# Reading a minibinder's interface with an archaeal peptidase M15A domain protein

The starting design is a 78-residue minibinder that rests helices against its target and trails an acidic loop and a short strand across the surface. The target is an archaeal peptidase M15A C-terminal domain-containing protein, possibly shown as just one domain.

Target sequence: MKIEAIGRLNNFSVGEKTIFEDLVFGKVESLNSDFVFFHDAFVSNMKVDYGQREGQCIIHDFNMRTHEGIDHPGGVAVDFHFRGIGLNDTVMAAIAFGYRKIFFYPEWKHRGVHCSYIPDRKGILLGYGYYQKERRNGQTVIVQKIITNTYEPKKVYEKLREVD

Starting binder: MKDRYLRYLMMLIEQVEDPEAAELFKDLRKHLSLEKVIELVLIYLMSGGADDPDWDEDEEEQEFSEDEFSEAAYPRRR

The predicted pose of the binder on its target:
């Protein structure tokens, strides 16, 4: 995304990353322009539907951190939450708005959602994360696990209905 | 609140490429709750996405010690 296009965004600017502000970007040049404008429009829609304060988008990351997947490095994914909107409403709105790949994380300290912008894909990939204790090399560690609709579509939907 | 979810349902039905299926979902609203029809459309859309071989999972496996986890993951009991 070209830096000069940022002035056309309604809900985002370039600045230091903060978990509690809706004004944080990662590496701007590596972000897909269509994606960023799509997410900006989504945030504007949520502010209209839920309120200006409630619809503030708190970005966890676009592409600042190292990710193992391909969507964050490809500049088409965002981890975020809304200041005053529940996780169920957030996921439902994201799917309705046209996001095709959505993971929700009810056990994060700041509960949030991952969305990937893939506008020409059929259907949706929906999943959720949870934490599980495991024993590795004689130590107890906490590992984040993901369940997707590939294996358990009804379980994924039921989890979505209970998270708020 | 219900007006938003009715709009969400209509937007979800527009994602249904099979016009016969889309009409079925519209007709089901006459007999089922809004919440139930939304559930059925989502399950339908999820079935379409599960077989796409280009859908990489963009999930991160993270490992924490118990000390790191208690500071990062859970709010304290209130």

The binder's first helix lies against target D49, Y50 and the helix carrying M92, I95 and A96. Its third helix meets target I124 and Y157, and its strand pairs with target I142 and Q144.

Every structure here, and every gain, loss or tie, is computed rather than measured. Each trial mutates the current lead, the best binder so far.

## Trial 1: L45V

How is binding affected by L45V?

Prediction: Negatively, and by a large margin.

Binder L45, in the third helix, packs against target I124 and shares a backbone hydrogen bond with it. With valine, no reliable bound arrangement emerges. Valine is shorter and less comfortable in a helix, so it may spoil both the packing and the backbone geometry. The starting design remains the lead.

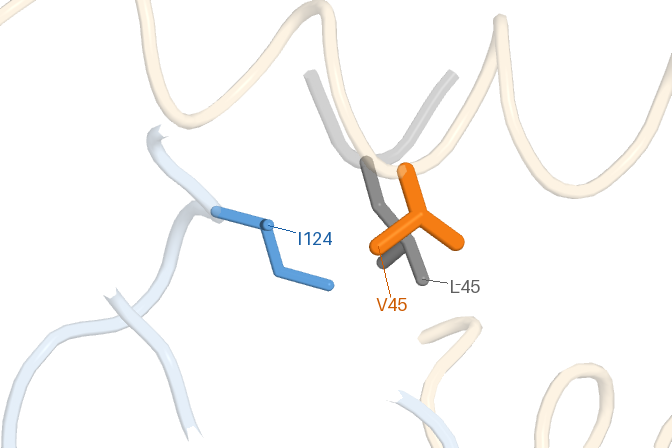
L45V beside target I124, with the old side chain gray, the new one orange and target residues blue. Throughout, dashed lines are the polar contacts of just the one model drawn; the text goes by what most predictions agree on, which may be fewer bonds.

## Trial 2: L42S/E61Q

How would binding shift if the binder took on L42S/E61Q?

Prediction: It would likely weaken sharply.

Binder L42, also in the third helix, sits against target M92, I95 and Y157, while loop residue E61 touches target V143. The mutant cannot be placed on the target with confidence. A small polar serine facing that hydrophobic patch is the likelier culprit, though the mutations are not tested apart. Neither is kept.

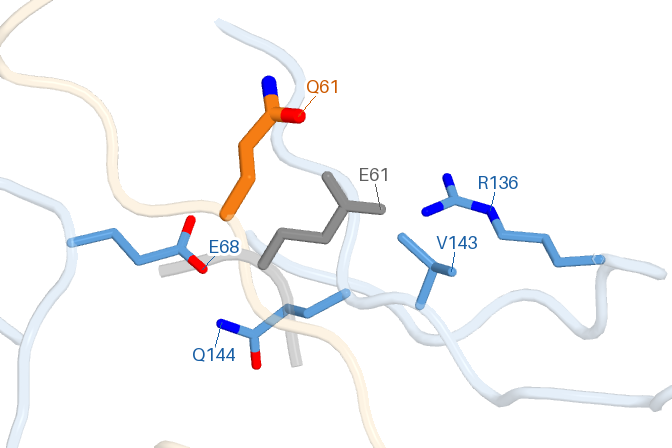
E61Q with target E68, R136, V143 and Q144.

## Trial 3: I43M

Does binding survive I43M intact?

Prediction: Yes, and it improves.

Binder I43 has no consistent contact with the target. Methionine reaches from the third helix to target P153 and Y157, suggesting that a longer, flexible side chain finds hydrophobic surface that isoleucine misses. Elsewhere, binder D54 trades its salt bridge with target R121 for contact with I70. I43M joins the current lead.

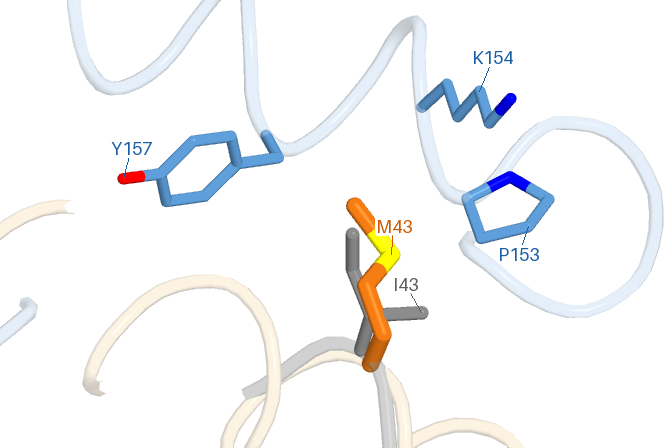
I43M with target P153, K154 and Y157.

## Trial 4: Q15R/A73Q

What does Q15R/A73Q do to binding?

Prediction: It weakens it greatly.

Binder Q15, in the first helix, hydrogen-bonds to target R100 and the backbone of I95 and A96. Arginine loses these bonds, resting on target G98 and R100 and bringing positive charges together. In the binder's tail, residue 73 touches target K109 either way. Lost bonds and repulsion at position 15 plausibly explain the drop, although A73Q may contribute. The pair is discarded.

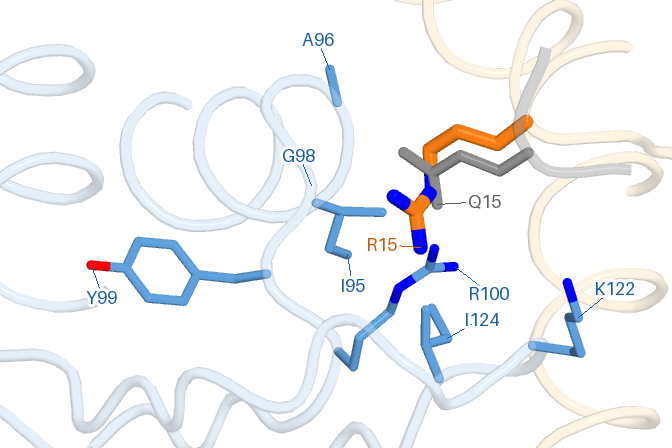
Q15R with target I95, A96, G98 and R100.

## Trial 5: E63V

How would binding change with E63V?

Prediction: It would probably not shift.

On the binder's strand, E63 forms a salt bridge with target R136 and leans on V141. Valine gives up the bridge but packs against target V141 and V143. Hydrophobic contact may compensate, or the bridge may simply be worth little. The current lead keeps E63.

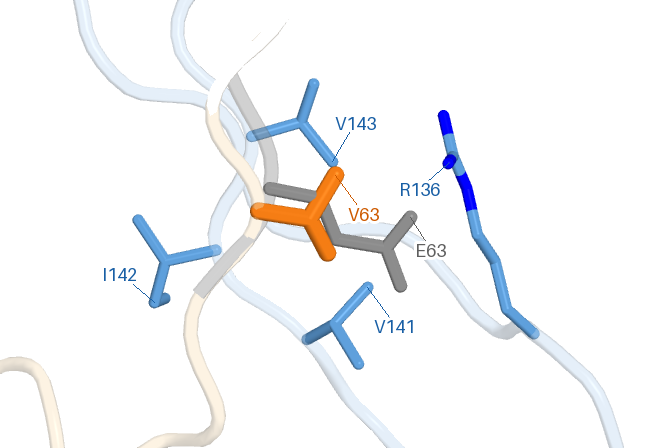
E63V with target R136, V141 and V143.

## Trial 6: E60Y

Does binding hold up under E60Y?

Prediction: Yes, essentially unchanged.

Binder E60, in the acidic loop, hydrogen-bonds to target H67. Tyrosine instead lies against target I146, while binder E63 loses touch with target V141. Exchanging a polar contact for a hydrophobic one appears to be an even trade, and the current lead stands.

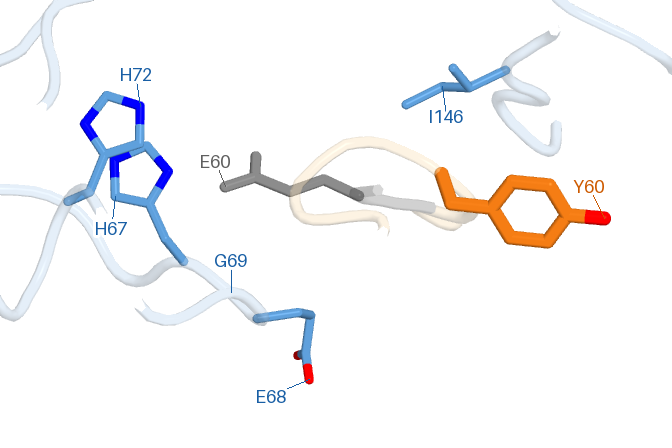
E60Y with target H67 and I146.

## Trial 7: D58Y/R76G

How is binding affected by D58Y/R76G?

Prediction: It isn't, really.

Binder loop residue D58 hydrogen-bonds to the backbone of target I70 and D71 and touches F103, but sits near D71's negative charge. Tyrosine keeps only the F103 contact, so it may shed repulsion along with the bonds. In the tail, R76 has no stable partner, whereas glycine makes a backbone hydrogen bond to target R65. Neither mutation is carried forward.

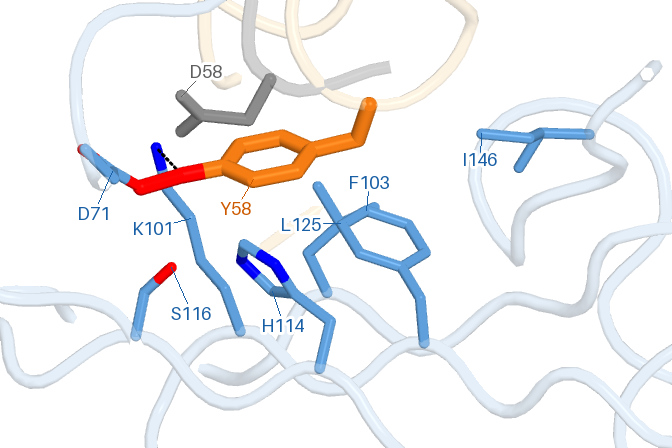
D58Y with target D71, F103 and H114.

## Trial 8: F64Y

How would binding shift if the binder took on F64Y?

Prediction: It would probably stay level.

Binder F64 pairs with target I142 through a backbone hydrogen bond, and tyrosine does the same. Strand pairing does not use the side chain directly, which may be why the added hydroxyl goes unnoticed. F64 stays.

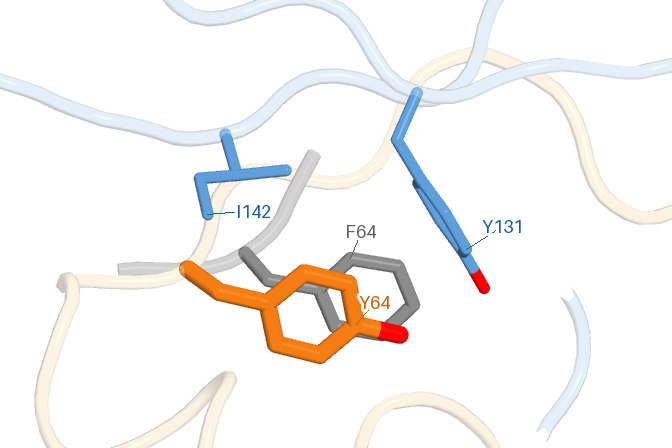
F64Y with target Y131 and I142.

## Trial 9: L12Q/F64I

Does binding survive L12Q/F64I intact?

Prediction: No, it weakens.

Binder L12, in the first helix, packs against target I95. Glutamine instead hydrogen-bonds to target R100 and the backbone of I95 and A96, the partners Q15 uses in the current lead. The binder shifts on the target, rearranging the contacts of its R4 and Y5, while I64 preserves the strand pairing.

Losing hydrophobic packing at position 12 may cost more than the new bonds return, but F64I cannot be cleared. Both are dropped.

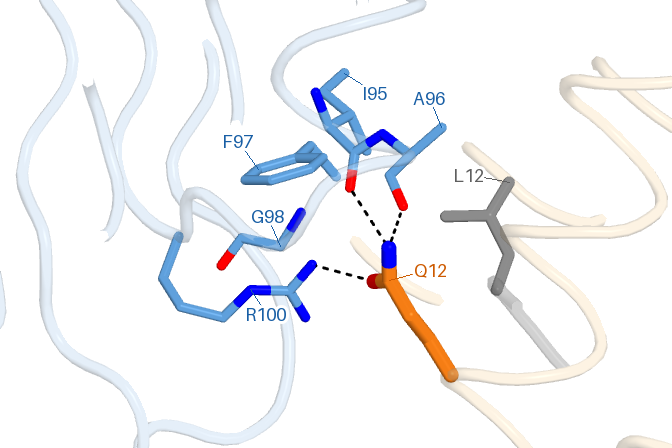
L12Q with target I95, A96 and R100, the old binder overlaid on the new pose.

## Trial 10: E63S

What does E63S do to binding?

Prediction: Very little.

Serine loses the salt bridge to target R136 and only grazes R136, I142 and V143. Farther along, binder Y74 picks up target F20 and H60. Since serine and valine both match glutamate, this strand side chain seems to matter little. The current lead is unchanged.

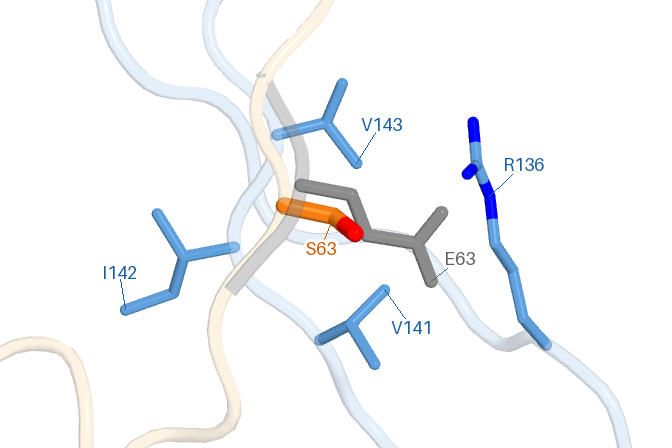
E63S with target R136, V141, I142 and V143.

## Trial 11: D58K

How would binding respond to D58K?

Prediction: It would probably not move.

Lysine abandons the aspartate's contacts with target I70, D71 and F103 and merely brushes E68. Reversing a charge near acidic residues looks attractive, but no salt bridge forms. Relief from repulsion may just offset the lost hydrogen bonds, and D58K is not adopted.

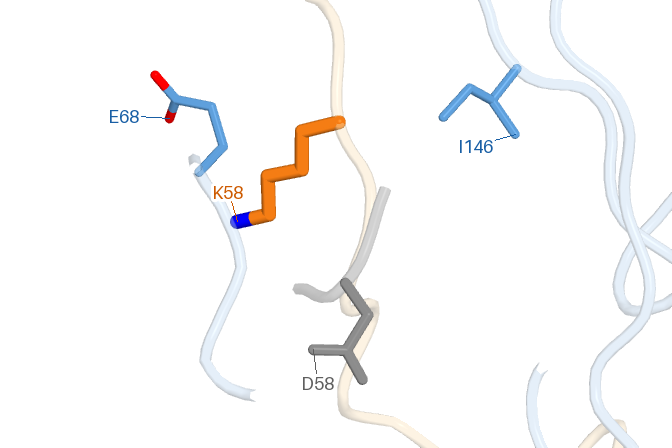
D58K with target E68 and I146, the old binder overlaid on the new pose.

## Trial 12: L42I/D58R

Does binding come through L42I/D58R intact?

Prediction: Yes, and it strengthens.

Binder I42 keeps leucine's contacts with target M92 and Y157 but loses I95. R58 leaves target I70, D71 and F103 and only skims E68 and G69. The new contacts arise elsewhere: binder W55 settles against target R100 and K101, and binder Y8 switches its hydrogen bond from target Y50 to D49.

The mutated side chains do not explain the gain directly. A resettled loop might, but neither mutation can be credited alone. Both join I43M in the current lead.

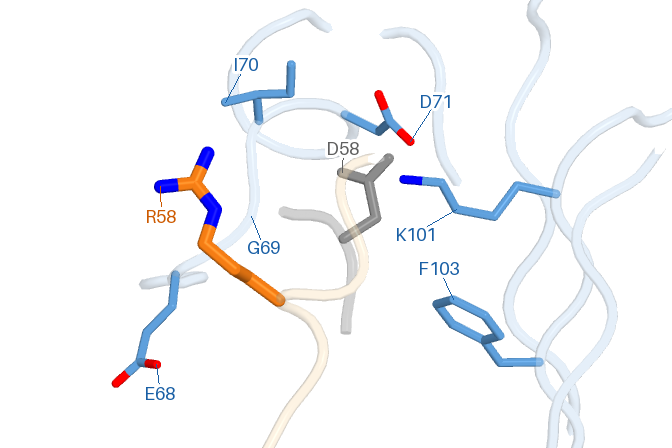
D58R with target E68, G69, I70, D71 and F103.

## Trial 13: I42V/R76G

How is binding affected by I42V/R76G?

Prediction: Hardly at all.

The smaller valine keeps target Y157 but no longer reaches M92. Glycine loses the contact between binder R76 and target R65, and scarcely meets target H60. Binder M43 gains target K154, while W55 lets go of target R100, K101 and R121.

That cautions against crediting W55 for the previous gain. Position 42 seems to tolerate a smaller side chain that stays hydrophobic. The current lead stands.

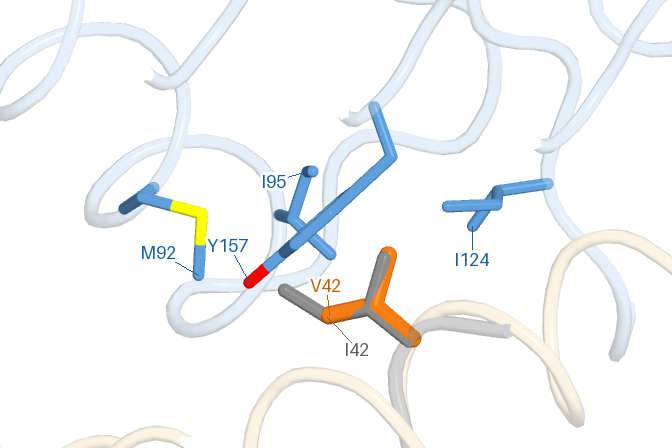
I42V with target M92, I95 and Y157.

## Trial 14: R58Y/A73M

How would binding shift if the binder took on R58Y/A73M?

Prediction: It would likely stay about the same.

Tyrosine packs against target F103 and I146, where arginine had little contact, but binder D56 loses its hydrogen bonds to target I70 and K101. In the tail, methionine trades alanine's packing and backbone bond with target K109 for contact with W108. Gains and losses may cancel, and neither mutation is kept.

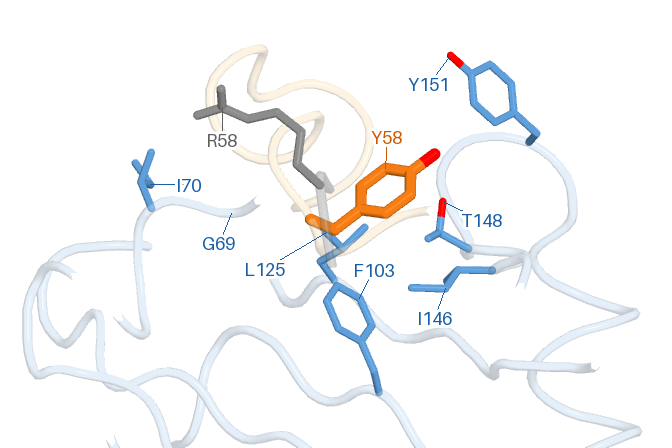
R58Y with target F103, L125 and I146.

## Trial 15: Q15Y/D54V

Does binding survive Q15Y/D54V intact?

Prediction: No, it declines.

Tyrosine rests on target G98 and R100 without glutamine's hydrogen bonds to I95, A96 and R100. Binder loop residue 54 hardly reaches target R121 before or after. As with arginine, the lost bonds at position 15 are the natural suspect, this time without a charge clash, though neither substitution is tested alone. The pair is set aside.

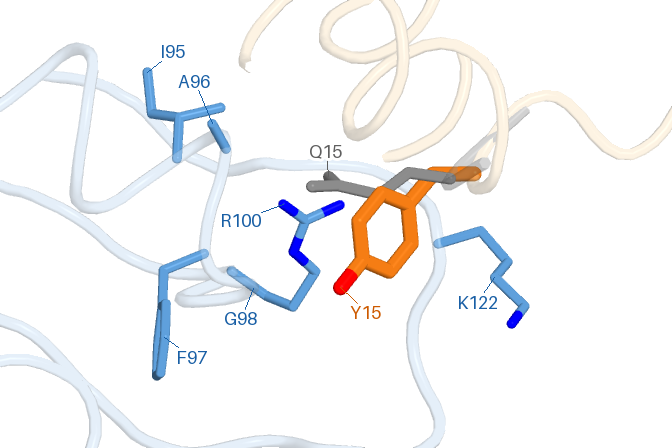
Q15Y with target I95, A96, G98 and R100.

## Trial 16: F64Y

What does F64Y do to binding in the current lead?

Prediction: Nothing appreciable.

The backbone bond to target I142 persists, as it did in the earlier lead. Binder M43 and E66 gain contacts with target K154 and T140, while binder D56 and E57 lose hydrogen bonds to target I70 and T148. The hydroxyl again seems to add nothing, so F64 remains.

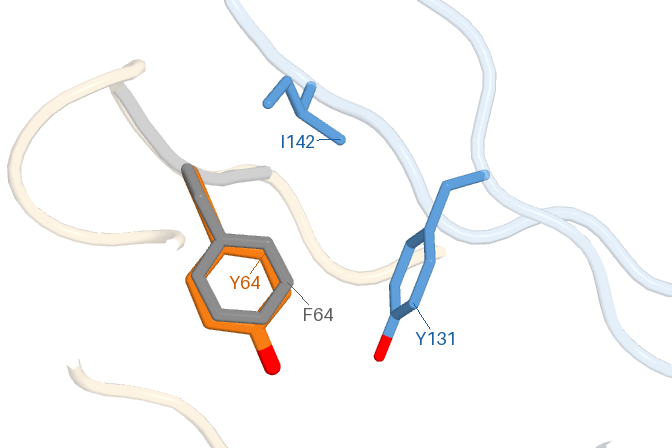
F64Y in the current lead, with target Y131 and I142.

## What this target wants from a binder

The best design overall comes from trial 12 and carries L42I/I43M/D58R. It has a confidently modelled interface and is predicted to bind far better than the start.

Final binder: MKDRYLRYLMMLIEQVEDPEAAELFKDLRKHLSLEKVIELVIMYLMSGGADDPDWDEREEEQEFSEDEFSEAAYPRRR

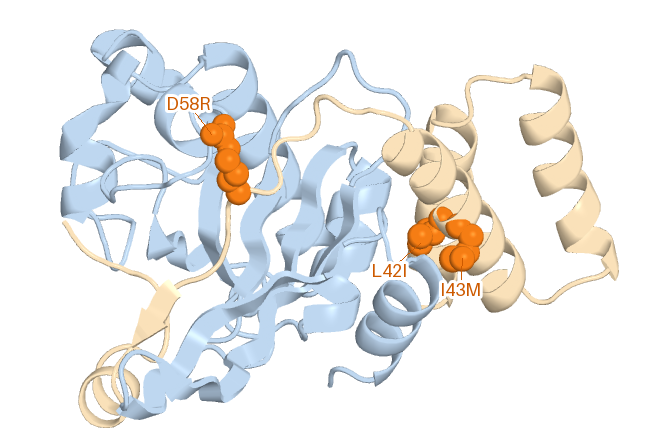
The whole final complex, with the target pale blue, the binder pale orange and side chains that differ from the start as orange spheres.

The predictions favor a hydrophobic third helix: leucine at binder position 45 against target I124, and an aliphatic residue at 42 against M92 and Y157. Methionine at 43 is the only improvement traced to a single mutation, although its contacts are not steady in the final model. In the first helix, they favor leucine at 12 against target I95 and glutamine at 15 bonding to I95, A96 and R100.

The binder's strand pairs with target I142 and Q144 through its backbone and accepts several side chains at 63 and 64. Loop positions 58 and 60 and tail position 76 also look forgiving, with R58 helping, if at all, alongside I42.

The predictions argue most directly against valine at 45. On the evidence of paired mutations, they also disfavor polar replacements at 12 and 42, and bulky or positive ones that sacrifice the hydrogen bonds at 15.